A tryptophan, set on a strand just ahead of a pair of prolines, marked the site we looked at. The target was a DUF1579 domain-containing protein from Jiangella, possibly just one domain of it, and the binder was an 84-residue helical miniprotein. Every structure and effect you will hear about came from computational prediction of the interface, not from measurement.

The target sequence: MSDADFDFLFGRWDVRNRWPPDLDDDTSWVEFPTTCQAGPILGGLGNVDAFSFAGLPGYAPWEAATVRLYDPVADLWRIFWTTSRRPGDFDSPMEGRFEDGVGVFYGSEERDGRAARVRFVWTHTPGTARWEQSYQFDEEAPWKTDWIMDFRPAATKG

The starting binder: SLREALEEFLRYLRENGKDERVIEVVERYLREHGDSVEFGPFQAFYREVKALLEREGADTEEVRELLQAVTIIFKADRFSRRRR

The predicted pose of the binder on its target:
């Protein structure tokens, strides 16, 4: 059931975000919390999440939305997102699929004036999920992971 | 904003007698990059600040917390304005 590939994500989540300001220093990774709520749309041919950053002292909160659309003819997902800081707009989609329970998605972005390939990897076990973003400038270069999200079921109190 | 977080960091450094070289690095970043969320320049900035603070024994808990806040704000700001 390929349109069910993201069913593991439906629900409410506390998300542990990790990101390195220095890609060559494993001790530089910082953490920050967000929340996520995801559910199906379009009779199961898509899903949407609401992703929320509560802010920090001196930095206001914001929200993001991700829409994931399944193309059953191509057996392909397209992943679109936007934020409250970019109202009325969506980026070009990431594209990919799940194989053997692992979701791999590709797109591109400009980094420091250079084109880069971007990869998302989704993995999950019952009750948890992980998303990893990596990039490379050259096709033969190793992928550099620059963001990890770990999803755990939301606490029952607010 | 990232600019505001950097300005707060700079204010703390000035008020607490931190090394002029670190202050100059933060001032240069603000001048040259301001509200930019490009990773390469931020990584270079982060590396230079960390190295100077460590060399001079000035990486106190308060300084580390402020730099961490700047780093988190950079990432949050970058994500909110670019694709995920």
């Amino acid at each position: 059931m390929s349109d069910a590939d993201f069913d593991f994500l439906f629900g409410r989540w506390d998300v542990r975000n990790r990101w390195p300001p220095d890609l060559d220093d494993d001790t530089s990774w910082v953490e920050f919390p967000t929340t996520c709520q995801a559910g199906p749309i379009l009779g199961g041919l898509g899903n949407v999440d609401a992703f929320s950053f509560a802010g920090l002292p001196g930095y206001a909160p914001w929200e993001a939305a991700t829409v994931r659309l399944y193309d059953p003819v191509a057996d392909l997902w397209r992943i679109f997102w936007t934020t409250s800081r970019r109202p009325g707009d969506f980026d070009s989609p990431m594209e990919g699929r799940f194989e053997d329970g692992v979701g791999v998605f590709y797109g591109s972005e400009e980094r420091d004036g250079r084109a880069a390939r971007v990869r998302f990897v989704w993995t999950h076990t019952p009750g948890t999920a992980r998303w990893e973003q990596s990039y490379q400038f050259d096709e033969e270069a190793p992928w550099k992971t620059d963001w990890i999200m770990d999803f755990r079921p939301a606490a029952t109190k607010g | 904003s990232l600019r505001e977080a950097l300005e707060e960091f700079l204010r703390y450094l000035r008020e607490n007698g931190k090394d002029e070289r670190v202050i100059e690095v933060v001032e240069r970043y603000l001048r040259e990059h301001g509200d930019s969320v490009e990773f390469g320049p931020f990584q270079a900035f982060y590396r230079e600040v960390k190295a100077l603070l460590e060399r001079e024994g000035a990486d106190t808990e308060e300084v580390r917390e402020l730099l961490q806040a700047v780093t988190i704000i950079f990432k949050a700001d970058r994500f909110s304005r670019r694709r995920r």

Each step made changes to the binder and was compared with the best design so far, the incumbent.

We began with Glu4→Phe in helix 1 and Glu38→Leu in the loop before helix 3, together predicted to reduce affinity sharply. Glu38 had hydrogen-bonded to the backbone of the target's Asp112, despite their like charges; leucine could only rest against it. Phe4 found no steady partner, and the binder shifted.

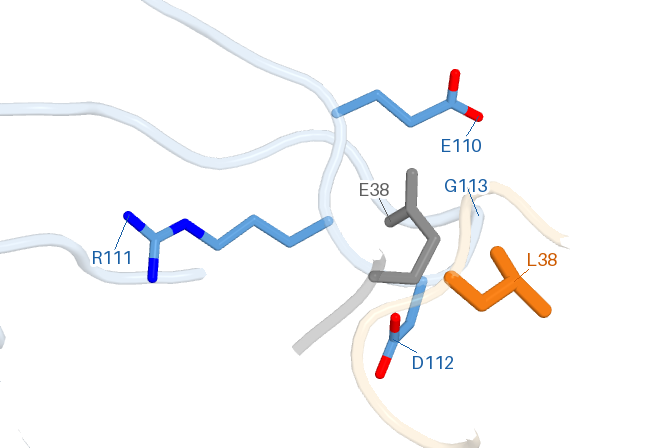
Glu38→Leu beside the target's Arg111 and Asp112, with the old side chain gray, the new one orange and target residues blue. These views use one predicted model apiece and draw its polar contacts as dashes; the text counts only contacts that most of the models share.

What Phe39→Ile did in the model, basically, was weaken binding greatly. From helix 3, the ring had lain against the target's Trp19, Pro21 and Leu23. Isoleucine only grazed the target and the pose moved, suggesting that a short, branched side chain could not fill that space.

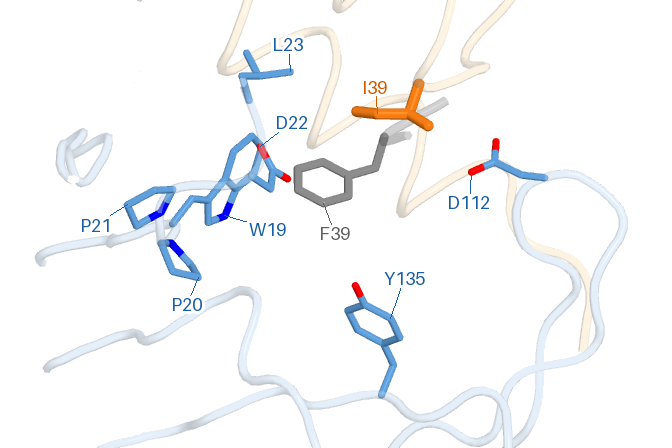
Phe39→Ile with the target's Trp19, Pro21, Leu23 and Asp112.

With Glu38→Ser and Lys75→Tyr, the prediction was that the binder might well hold on much as before. Serine gave up the hydrogen bond to the target's Asp112, but also the nearby like charge. In helix 4, Lys75 had touched the target's Trp19, Phe32 and Trp147; tyrosine kept Trp19 and added packing and a backbone hydrogen bond at Pro20. The starting design remained the incumbent.

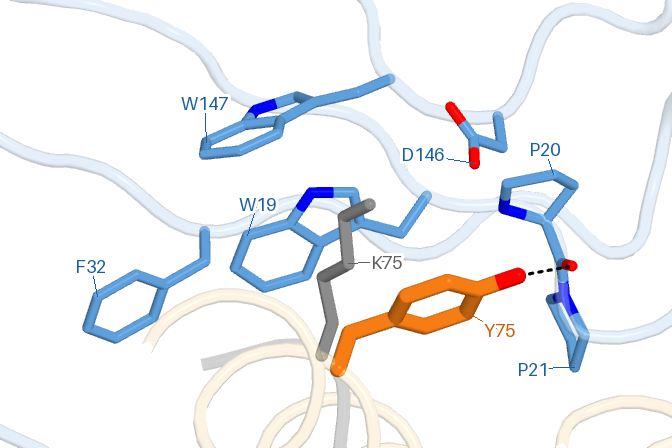
Lys75→Tyr with the target's Trp19, Pro20, Phe32 and Trp147.

Binding was next modelled for Tyr46→Trp in helix 3 and Ala69→Met in helix 4, which hurt it. Tyr46 had sat against the target's Pro21, Asp22 and Ser28, whereas the bulkier tryptophan met Leu23 and Asp25 in a shifted pose. Met69 reached the target's Pro57, apparently without making up the difference.

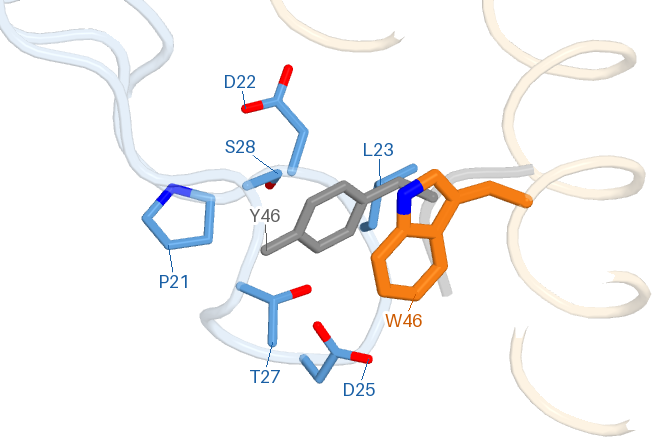
Tyr46→Trp with the target's Pro21, Asp22, Leu23, Asp25 and Ser28.

Arg64→Lys, in helix 4, was predicted to benefit binding. Neither side chain touched the target steadily. A salt bridge appeared elsewhere, from the binder's Arg83 to the target's Asp89, but no direct contact explained the gain. This design became the incumbent.

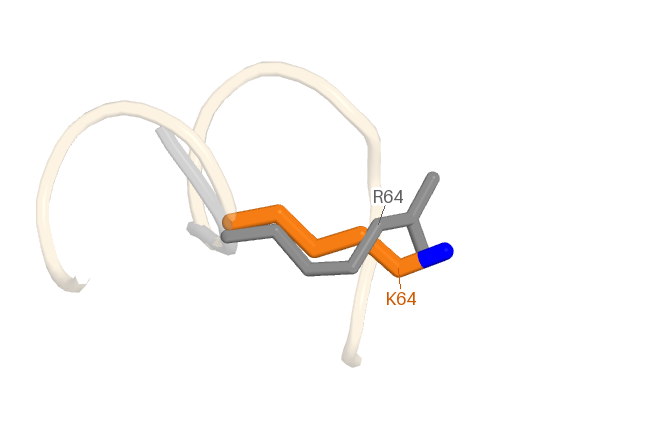
Arg64→Lys, with no target residue close enough to draw.

As a result of Gln43→Ala and Lys75→Arg, much predicted affinity was lost. In helix 3, alanine could not keep Gln43's hydrogen bond to the backbone of the target's Leu23. Arg75 gained a salt bridge to the target's Asp146, but left Phe32 and Trp147 and approached the positive Arg111. The pose shifted, and either change could have been responsible.

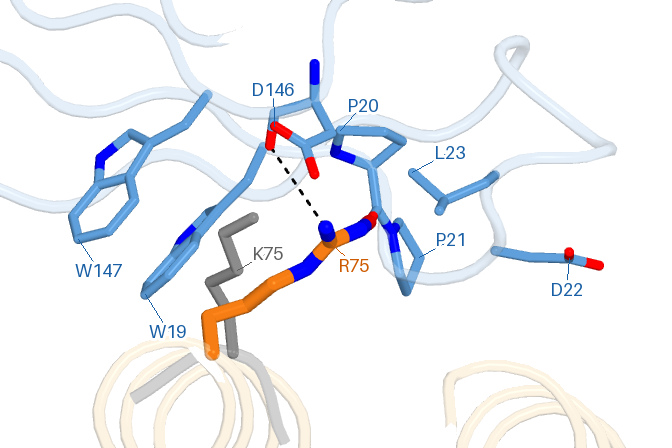
Lys75→Arg with the target's Trp19, Pro20, Asp146 and Trp147.

Gly40→Ala, in helix 3, was predicted to cut affinity steeply against the incumbent. The backbone hydrogen bond to the target's Asp112 survived, and the added methyl group pressed against that residue. Probably there was no room for it: the binder moved, and its Phe42 came off the target's Trp19.

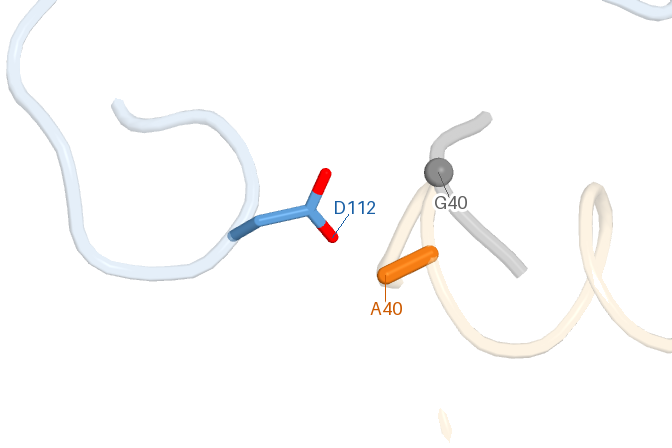
Gly40→Ala beside the target's Asp112.

What Ser1→His at the binder's tip and Phe39→Trp did, basically, was reduce computed binding. His1 traded a backbone hydrogen bond with the target's Gly58 for packing on Tyr59 and Arg85. Trp39 kept its backbone bond to the target's Asp112 but moved from Trp19 to Asp22 and Leu23 as the pose changed, perhaps because the larger ring fitted poorly.

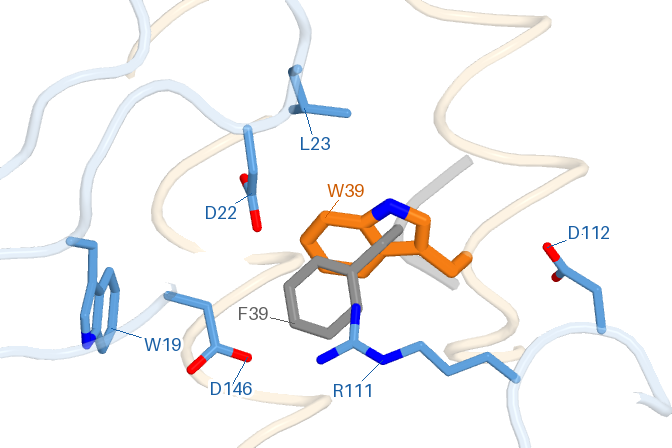
Phe39→Trp with the target's Trp19, Asp22, Leu23 and Asp112.

With Arg47→His in helix 3 and Arg81→Thr in the tail, the model suggested far less avid binding. Arg47 had formed salt bridges with the target's Asp22 and Asp24. Histidine, shorter and mostly neutral, managed only a hydrogen bond to the target's Leu23 backbone in a shifted pose. Position 81 lay against the target's Arg85 either way.

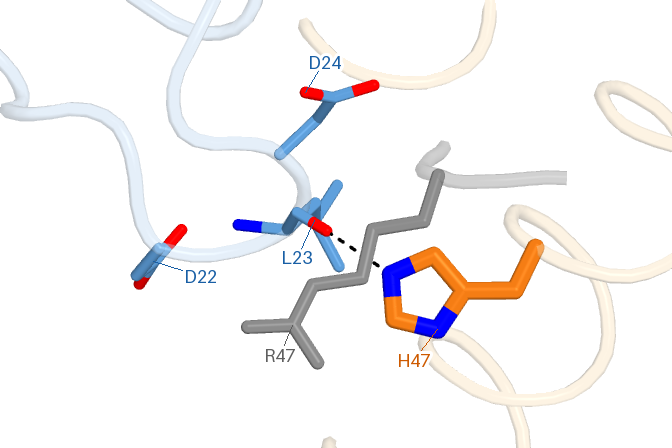
Arg47→His with the target's Asp22, Leu23 and Asp24.

Binding was then computed for Pro41→Lys and Arg47→Asn, both in helix 3, which hurt it badly. Proline had only brushed the target's Asp112, and neither replacement made steady contact. The binder moved, and again the target's acidic loop went without its salt bridges.

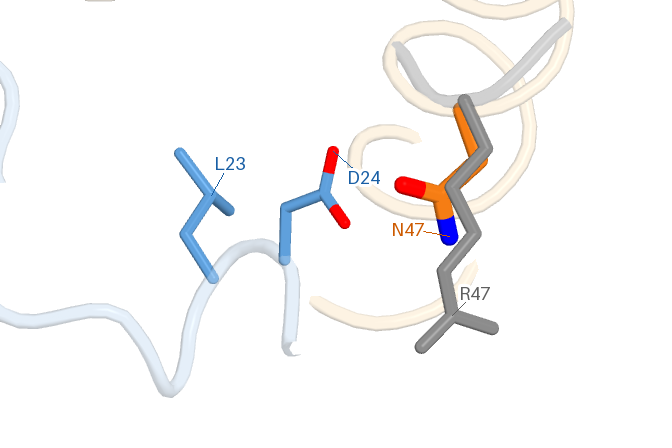
Arg47→Asn near the target's Leu23 and Asp24, with the old binder laid onto the new pose.

Arg47→Lys with Ala69→Leu was predicted to be highly detrimental. Lysine kept the charge, yet hardly reached the target's Asp24, and the pose shifted. Leu69 merely skimmed the target's Pro57 and Gly58. I would infer that arginine's reach and forked tip mattered, although position 47 was never changed alone.

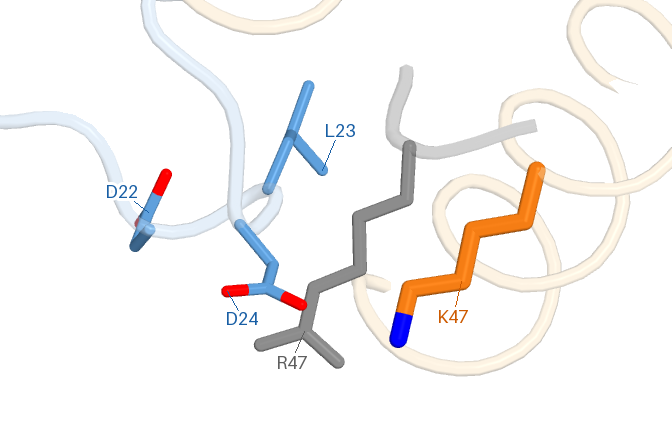
Arg47→Lys with the target's Asp22, Leu23 and Asp24.

As a result of Glu38→Asp, computed affinity fell a long way. The shorter acid lost the hydrogen bond to the target's Asp112 backbone while staying near its negative charge. Repulsion without compensation was a plausible cause, since neutral serine had been tolerated alongside Tyr75.

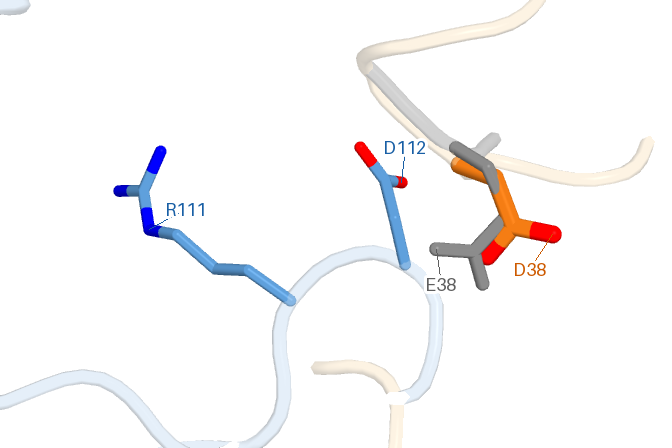
Glu38→Asp beside the target's Arg111 and Asp112.

Ala76→Val and Phe79→Tyr, both in helix 4, were predicted to leave affinity about level with the incumbent. Valine added the target's Phe32 and Trp62 to alanine's partners, Phe53 and Tyr59. Tyr79 kept the target's Trp81 and Trp147 but lost Phe51 and Trp62. These effects may have cancelled, and neither change was kept.

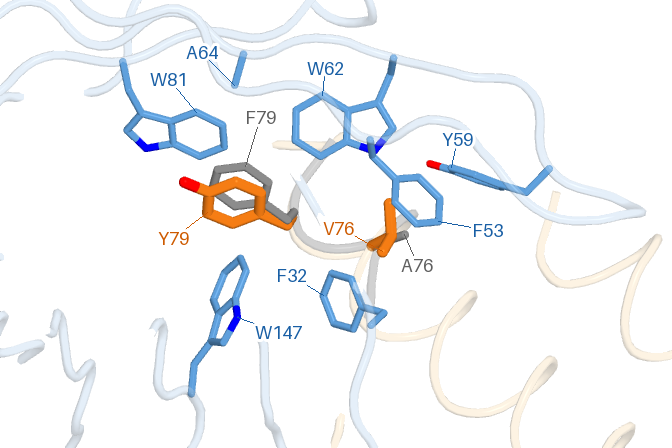
Phe79→Tyr and Ala76→Val with the target's Phe32, Phe53, Tyr59, Trp62, Trp81 and Trp147.

What Thr71→Val and Arg78→Leu did to modelled binding, basically, was reduce it drastically. Both sat in helix 4. Thr71 had nestled against the target's Trp19, Pro21 and Val30, while valine met Leu23 in a displaced pose. Leu78 surrendered a salt bridge to the target's Glu109 and found nothing in exchange.

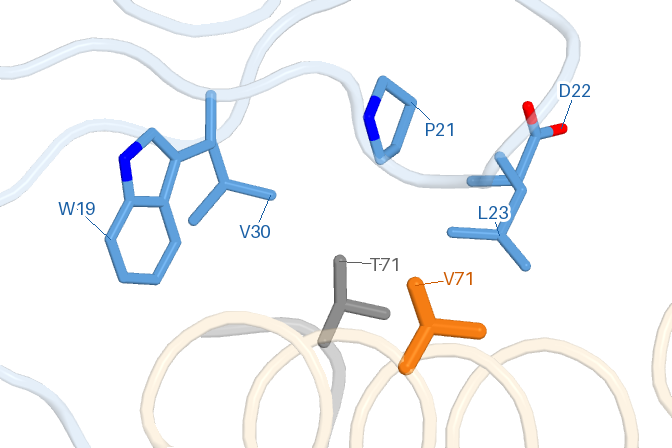
Thr71→Val with the target's Trp19, Pro21, Leu23 and Val30.

With Val37→Thr, in the loop before helix 3, the modelled binder might well bind far less avidly. Neither residue had steady contact with the target, so direct contacts could not explain it. The pose did move, possibly because a polar group unsettled the binder's own loop.

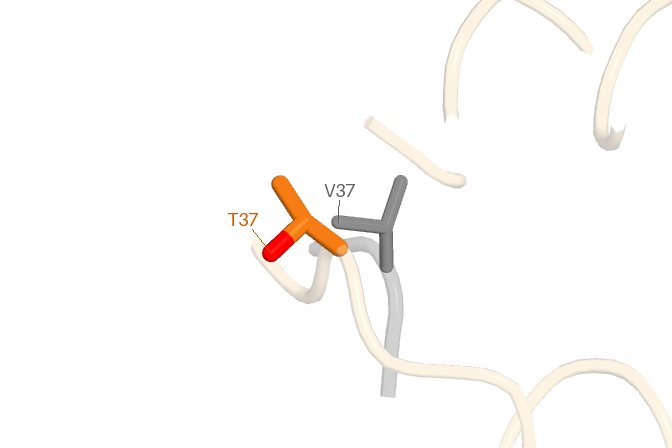
Val37→Thr, with the old binder laid onto the new pose and no target residue close enough to draw.

Binding was predicted for Phe42→Met with Tyr46→Glu, which harmed it severely. These helix 3 rings had covered the target's Trp19 and its Pro21, Asp22 and Ser28, respectively. Neither replacement held a contact, and the binder shifted. Glutamate was presumably unwelcome beside an already acidic loop.

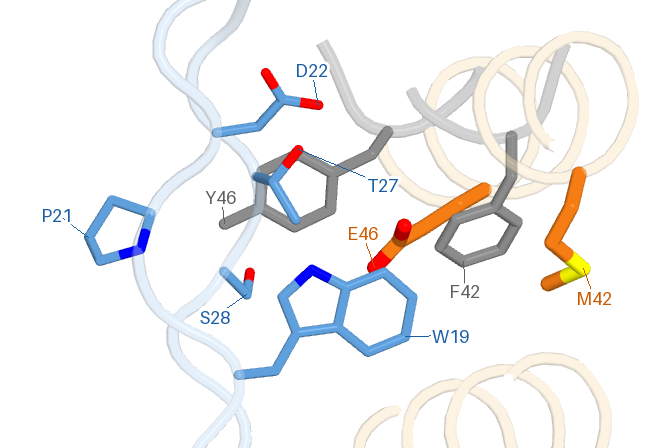
Tyr46→Glu and Phe42→Met with the target's Trp19, Pro21, Asp22 and Ser28.

Phe39→Leu was expected, relative to the incumbent, to be strongly detrimental. Leucine retained the backbone hydrogen bond to the target's Asp112 but lost the packing on Trp19. Taken with isoleucine and tryptophan, this suggested that the position needed phenylalanine's shape as well as its hydrophobicity.

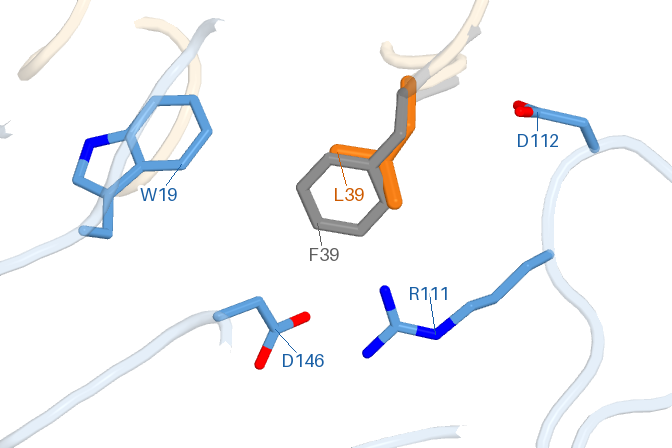
Phe39→Leu with the target's Trp19, Arg111, Asp112 and Asp146.

As a result of Lys75→Tyr and Arg78→Phe, predicted affinity was gained. Tyr75 again lay against the target's Trp19 and Pro20 and bonded to the Pro20 backbone. Phe78 exchanged the salt bridge to the target's Glu109 for packing on Arg111, plausibly a ring against a cation, which leucine could not offer. The pose shifted, and the binder's Phe39 left the target's Trp19 for Tyr135 and Asp146. Neither change was tested alone, so the credit went to the pair, and both were kept.

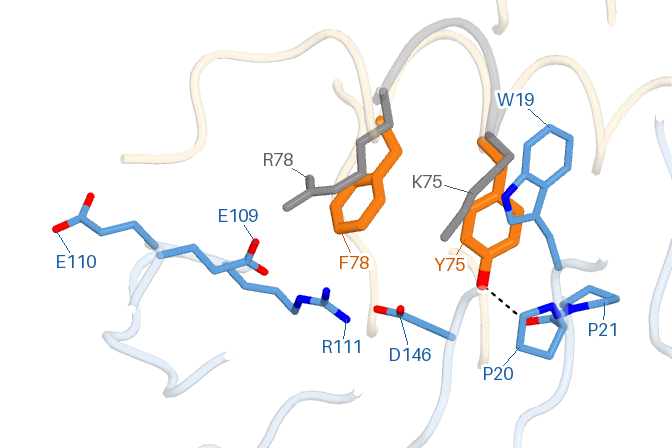
Lys75→Tyr and Arg78→Phe with the target's Trp19, Pro20, Glu109 and Arg111.

That design was the best overall, carrying Arg64→Lys, Lys75→Tyr and Arg78→Phe. It was predicted to bind better than the start, with a confidently modelled interface.

The final binder: SLREALEEFLRYLRENGKDERVIEVVERYLREHGDSVEFGPFQAFYREVKALLEREGADTEEVKELLQAVTIIFYADFFSRRRR

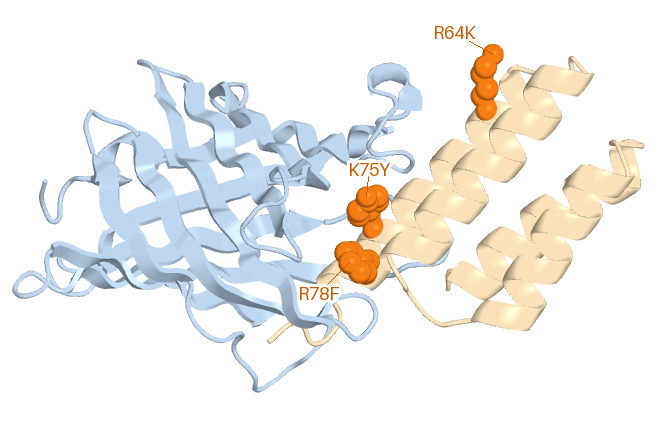
The whole final complex, with the target pale blue, the binder pale orange and side chains that differ from the start as orange spheres.

So what did this target want? The predictions favored helices 3 and 4 gathered around its Trp19 and the following loop. On the binder's helix 3, that meant phenylalanine at 39 and glycine at 40, both tested by single changes. On evidence from paired changes, it also meant Gln43 bonding to the target's loop backbone, Tyr46 against its Pro21, and Arg47 bridging its Asp22 and Asp24.

On helix 4, the predictions favored tyrosine at 75 together with phenylalanine at 78, facing the target's Trp19, Pro20 and Arg111. The binder's Thr71, Ile72, Ile73 and Phe79 covered the target's hydrophobic surface, Asp77 paired with the target's Arg85, and lysine was preferred at 64 for reasons that stayed unclear.

The predictions argued against aliphatic residues at binder position 39, even a methyl group at 40, aspartate at 38, threonine at 37, and giving up the arginine at 47. In these models, looking chemically similar was no guarantee that a replacement would fit.